Scientist: The site on rice SPX domain-containing protein 4 is a helical surface of its SPX domain, where charged side chains lie beside hydrophobic ones. How does a nanobody cover the greasy parts without burying unpartnered charges?

The target: MKFGKDFRSHLEETLPAWRDKYLAYKSLKKLIKNLPPDGDPPPVAAAAEVPAGDGDGDGGIALGNWFARVLDMELQKLNDFYIEREEWYVIRLQVLKERIERVKAKKNGAFTSKSEFTEEMLEIRKAFVIIHGEMILLQTYSSLNFAGLVKILKKYDKRTGGLLSLPFTQ

The starting nanobody: QVQLVETGGGLVQPGGSLRLSCTASGYTTNSRTANWVRQAPGKGLEWLSGISWSGGSTYYVDSVKGRFTISRDNAKNTLYLQMNSLQPDDTAVYFCARLQRSSDGTSYTLYWGQGTQVTVSS

In silico complex, binder last:
């Protein structure tokens, strides 16, 4: 099974709101495929956006620097999403922990009916299952994106002779 | 030290509206989110809503969706909660809450203010 097919399959199974938060693997792969061959100058529009004064004959280096900036933006996207989700799980778990402690404190007489106790237990269980399931999805998110990034760096190194991978493999 | 100050609470009739504010001072937080929680009389904390640092992602517990709106003004370092269609069950002390992530990313410290009282009664 090719990694790209595996990656897309996982994307289709994840939460719809998370799909655009994953590594843009297909797009990055297309960018690498469309890099100019060695010795060819970049297209005129791309050359115009790169300062001419940075060095002689370094069009491939300029494209490598451009691709490194694209990867940095993707890494920022991945990190921002992960930390935001983690923070929301931390605070929601602290609140849920307090609800559980209150149910334990009420067990022997504070509830007005057996139905009220059962309803509170059910709501607590439902909330925990939702939070736990999303935490598992976040672990899968991180693991899959890391594997995808490794694949992208390997493809880039194979295409270009290897200068970019050192900052990102550290 | 983190200091959070909630304001805007008060007494309101059922169906009424209030806007809560929370101003943060005394630190540069590394928090990516800001949150509202509440505590009703004799009950534990209930998480209500969260917003991302950019304001692009908002989240609500089901019981307040469509009635409450969270927002943020980063220039004023202020968090807001617009509360509409208030009911007696919304009576609580409302807190804003933030997390500080440790520099090595292995732990969190939770901060909140003294809270602002919201009372919904006829």
């Amino acid at each position: 099974m090719k990694f790209g097919k595996d990656f897309r399959s996982h994307l289709e199974e994840t939460l719809p709101a998370w799909r655009d938060k994953y590594l843009a693997y297909k797009s990055l792969k297309k960018l690498i495929k469309n890099l100019p061959p060695d010795g060819d100058p970049p297209p005129v529009a791309a050359a115009a956006e790169v300062p001419a004064g940075d060095g002689d004959g370094d069009g491939g280096i300029a494209l490598g620097n451009w691709f490194a900036r694209v990867l940095d933006m993707e890494l920022q996207k991945l990190n921002d999403f992960y930390i935001e989700r983690e923070e929301w799980y931390v605070i929601r778990l602290q609140v849920l922990k307090e609800r559980i402690e209150r149910v334990k404190a009420k067990k022997n007489g504070a509830f007005t009916s057996k139905s009220e106790f059962t309803e509170e237990m059910l709501e607590i269980r439902k909330a925990f299952v939702i939070i736990h399931g999303e935490m598992i999805l976040l672990q899968t998110y991180s693991s899959l994106n890391f594997a995808g990034l490794v694949k992208i760096l390997k493809k880039y190194d194979k295409r270009t002779g290897g200068l970019l991978s050192l900052p990102f493999t550290q | 030290q983190v200091q959070l100050v909630e304001t805007g609470g008060g007494l309101v009739q059922p169906g009424g509206s209030l806007r809560l504010s929370c101003t943060a001072s005394g630190y540069t937080t590394n928090s990516r989110t800001a949150n509202w929680v509440r505590q009703a009389p004799g009950k534990g904390l209930e998480w209500l809503s969260g917003i991302s640092w950019s304001g692009g992602s908002t989240y609500y517990v089901d019981s307040v969706k469509g009635r409450f709106t969270i927002s943020r003004d980063n220039a004023k370092n202020t968090l807001y909660l617009q509360m509409n269609s208030l009911q007696p069950d919304d009576t609580a002390v409302y807190f804003c809450a933030r997390l500080q992530r440790s520099s090595d990313g292995t732990s969190y410290t939770l901060y909140w203010g003294q809270g602002t009282q919201v009372t919904v009664s006829s």

Colleague: We can compare variants with the best design so far, numbering each chain sequentially rather than by an antibody scheme. All structures and effects on binding are computed, and none is measured.

Scientist: In the binder's CDR3, Y108 hydrogen-bonds to target E86 and lies against E86, E87 and V90. What does Y108H do?

Colleague: It is predicted to be neutral, so tyrosine stays. Histidine keeps only the V90 contact, but new hydrogen bonds, from binder N35 to target W88 and binder S52 to target E84, may compensate.

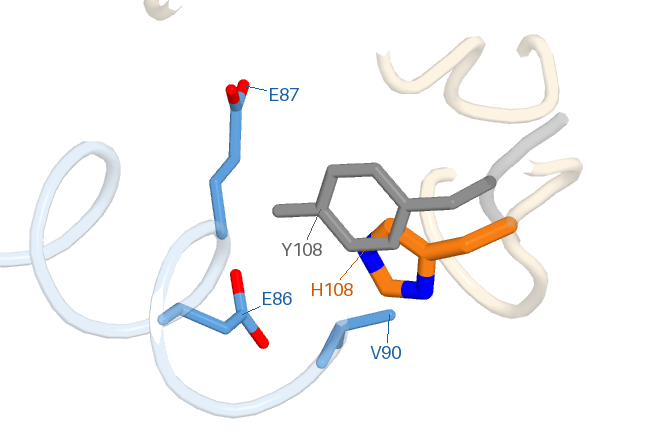
Y108H with target E86, E87 and V90; close-ups show the old side chain gray, the new one orange and target residues blue. Each close-up shows one of several predicted models, with close polar atoms joined by dashes; some don't hold up in repeat predictions, and the text doesn't count them.

Scientist: R32 in CDR1 forms a salt bridge with target D80, touches I83, E84 and E87, and has a backbone hydrogen bond with E87. And R32Y?

Colleague: The score is about level, and arginine stays. Tyrosine loses the salt bridge but keeps the backbone bond and rests against D80, I83 and E84, perhaps an even trade here.

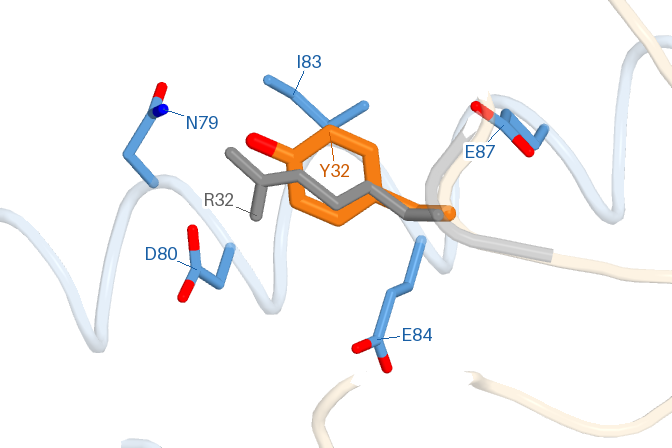
R32Y with target N79, D80, I83, E84 and E87.

Scientist: Its neighbour S31 only grazes target E87. What about S31H?

Colleague: That variant underperforms in silico. Histidine finds no steady partner, and binder R32 loses its D80 salt bridge and backbone bond while pairing with E87. The larger residue may unsettle the loop in this design.

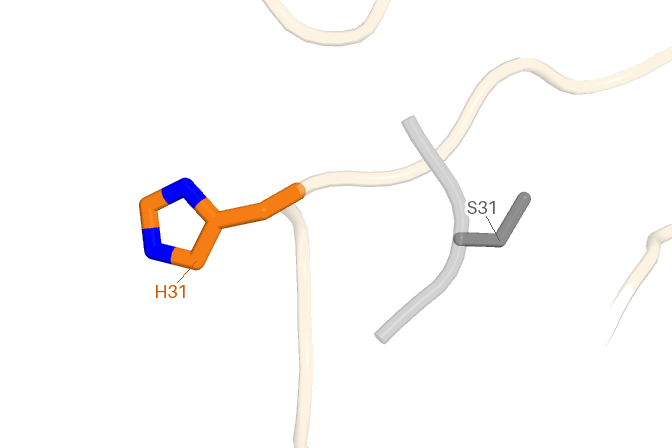
S31H, with the earlier binder overlaid on the new pose.

Scientist: Suppose binder Y108, lying against target E86, E87 and V90, takes the mutation Y108P?

Colleague: It is inferior by the score. Proline scarcely reaches V90. Since histidine is tolerated without the E86 bond, the likelier cost is losing an aromatic ring or constraining the backbone.

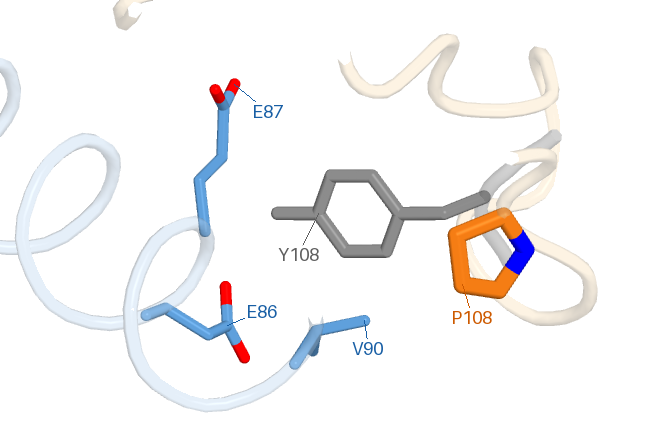
Y108P with target E86, E87 and V90.

Scientist: T33 in CDR1 sits among target E84, E87 and W88, with both side-chain and backbone hydrogen bonds to E87. How does T33R fare?

Colleague: It is predicted to be strongly deleterious. The complex cannot be placed reliably, so there are no new contacts to interpret. Arginine is probably too large for this niche, despite the nearby acids.

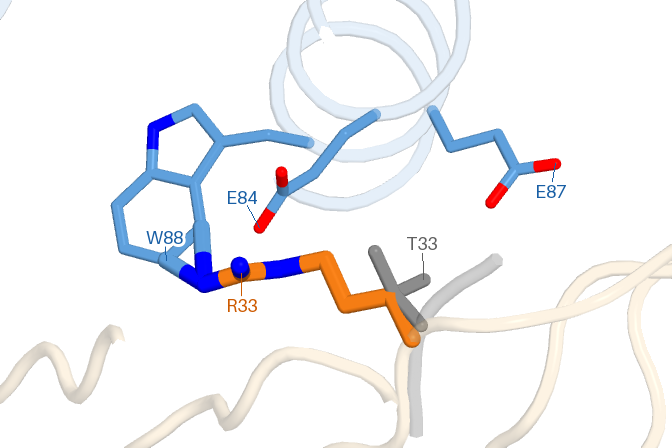
T33R with target E84, E87 and W88.

Scientist: Y59 in CDR2 hydrogen-bonds to target R85 and leans on R85 and W88. What follows from Y59I?

Colleague: This variant outperforms the start in silico and becomes the best design so far. Isoleucine keeps only W88, while binder N35 gains a hydrogen bond to W88 and binder S52 meets target E84. A compact hydrophobe may let its neighbours settle closer.

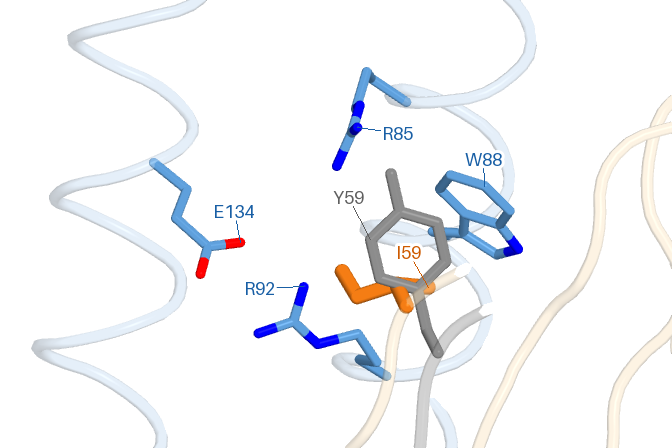
Y59I with target R85, W88, R92 and E134.

Scientist: With I59 in place, binder R32 still pairs with target D80 and touches I83 and E87. What does R32Y do now?

Colleague: Here it is predicted to be deleterious. Tyrosine makes the same contacts as before, but binder T33 loses its packing against E87, and binder S52 against E84. The cost of removing the charge seems to depend on the surroundings.

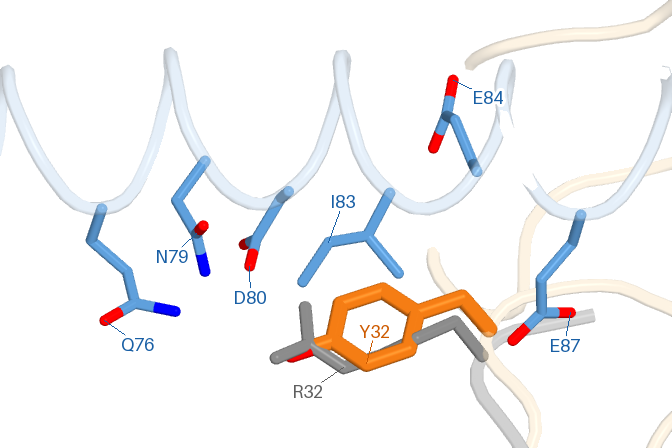
R32Y with target Q76, N79, D80, I83, E84 and E87.

Scientist: And S31Y, replacing the binder serine that brushes target E87?

Colleague: By the score, it is inferior. Tyrosine makes no lasting contact, the backbone bond between binder R32 and E87 disappears, and binder W47 leaves target V95. Again, bulk may disturb the loop.

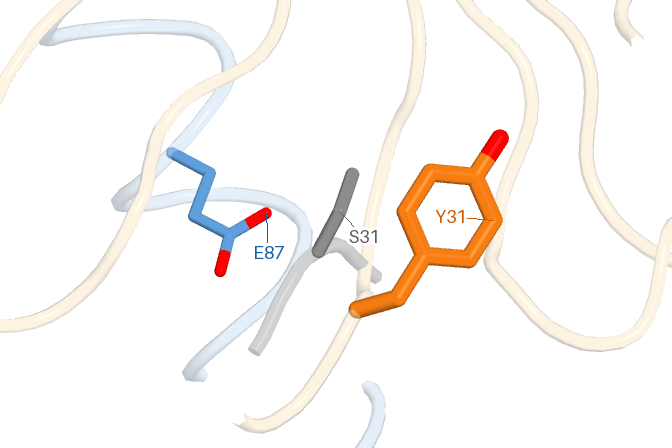
S31Y with target E87.

Scientist: S57 in CDR2 rests against target W88. What happens with S57K?

Colleague: It underperforms in silico. Lysine keeps the W88 contact but brings its positive charge close to target R85, so repulsion is a plausible cause.

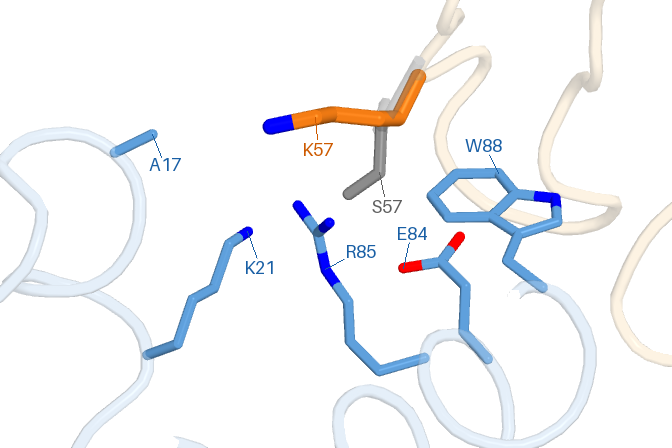
S57K with target A17, K21, E84, R85 and W88.

Scientist: And S57D, at that same serine beside target W88?

Colleague: That mutation is predicted to be beneficial and is carried forward with Y59I. Aspartate gives up W88 and forms a salt bridge with target K21, while binder R32 adds one with target E84. These pairings apparently outweigh having the aspartate near E84.

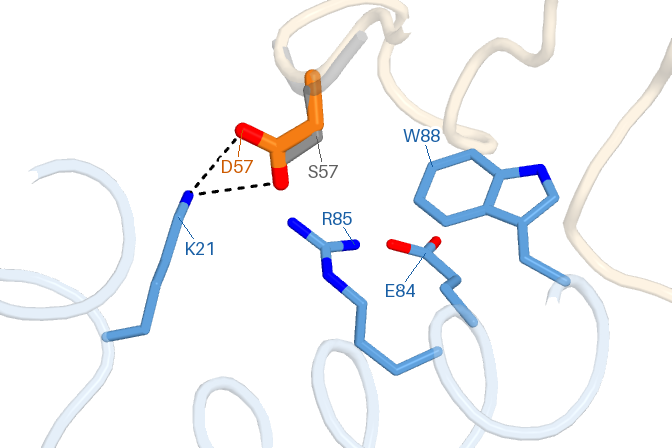
S57D with target K21, E84, R85 and W88.

Scientist: Binder R32 now bridges target D80 and E84 and touches I83. What about R32K?

Colleague: It comes out about even, so arginine remains. Lysine keeps the D80 bridge, the I83 and E84 contacts and the backbone bond to E87. A new pairing of binder D57 with target R85 may offset the lost E84 bridge.

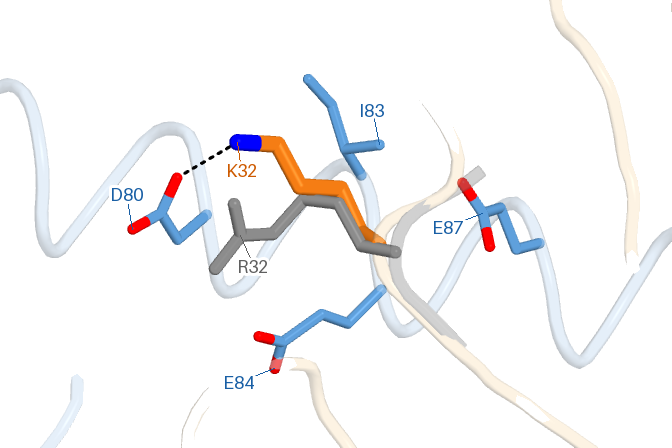
R32K with target D80, I83, E84 and E87.

Scientist: N35 in CDR1 hydrogen-bonds to target W88 and contacts I91. How does N35L do?

Colleague: It is far inferior by the score. Leucine still touches I91, but the hydrogen bond is gone, the binder shifts, and its R32 loses the bridge to target E84. A small polar side chain probably helps seat the binder.

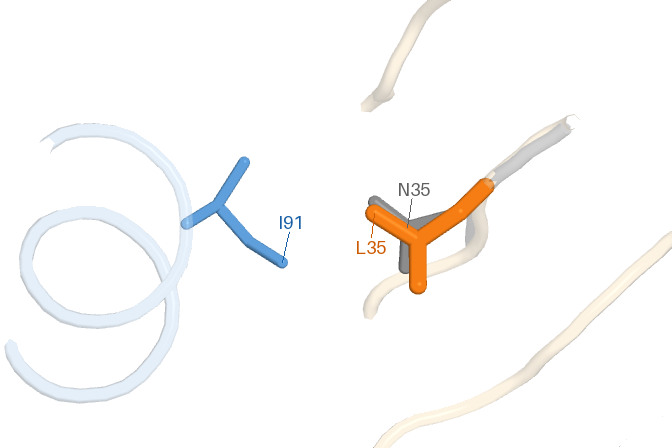
N35L with target I91, the earlier binder overlaid on the new pose.

Scientist: Binder S31 still just skims target E87. What does S31H do alongside D57 and I59?

Colleague: This time it is predicted to be neutral, and serine stays. Histidine hardly touches target E84, and binder R32 trades its E84 bridge for one with E87. The contacts do not clearly explain why it is tolerated now.

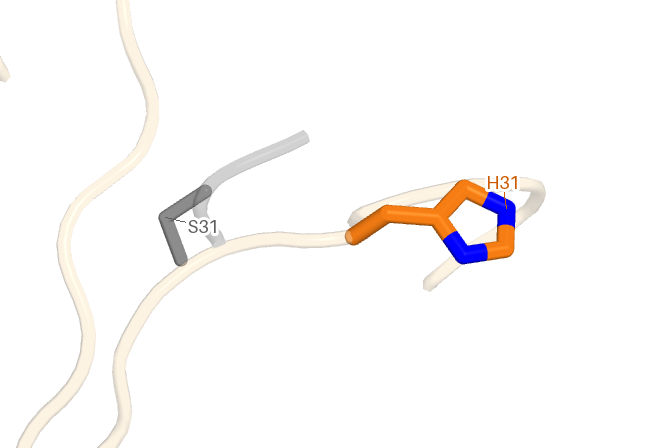
S31H, with the preceding binder superimposed on the new pose.

Scientist: L110 in CDR3 lies against target I91. And L110I?

Colleague: It is slightly superior by the score and is kept. Isoleucine retains I91 and reaches target Q94, while binder Y108 gains contact with target E87. The different branching may fit a little more snugly.

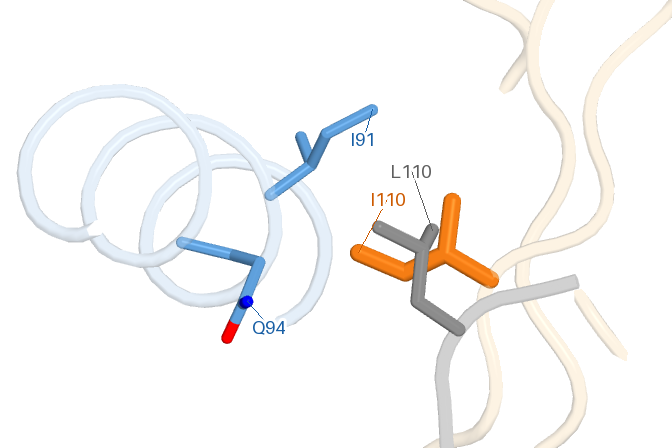
L110I with target I91 and Q94.

Scientist: Which design is best overall?

Colleague: The one combining Y59I, S57D and L110I. It far outperforms the start in silico, and its interface is predicted with confidence.

Its sequence: QVQLVETGGGLVQPGGSLRLSCTASGYTTNSRTANWVRQAPGKGLEWLSGISWSGGDTIYVDSVKGRFTISRDNAKNTLYLQMNSLQPDDTAVYFCARLQRSSDGTSYTIYWGQGTQVTVSS

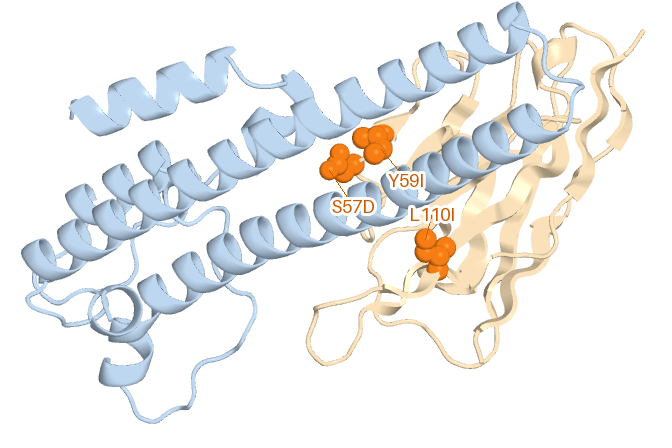
The final complex, with the target pale blue, the binder pale orange and side chains that differ from the start as orange spheres.

Scientist: So what does this target want from a binder?

Colleague: Against the target's acidic D80, E84 and E87, the predictions favor arginine or lysine at binder position 32 and a small hydrogen-bonding threonine at 33. They favor asparagine at 35 and isoleucine at 59 against target W88. At binder position 57, aspartate is preferred, though its K21 bridge is absent from the final model, leaving the reason uncertain.

The target's hydrophobic V90, I91 and V95 are covered by the binder's framework V37 and W47 and its CDR3 L99, Y108 and I110. Histidine can serve at 108, and isoleucine has a slight edge over leucine at 110.

In the binder, the predictions argue most strongly against arginine at 33 and leucine at 35, and also against lysine at 57 and proline at 108. Aromatic residues at 31 or 32 are neutral at best.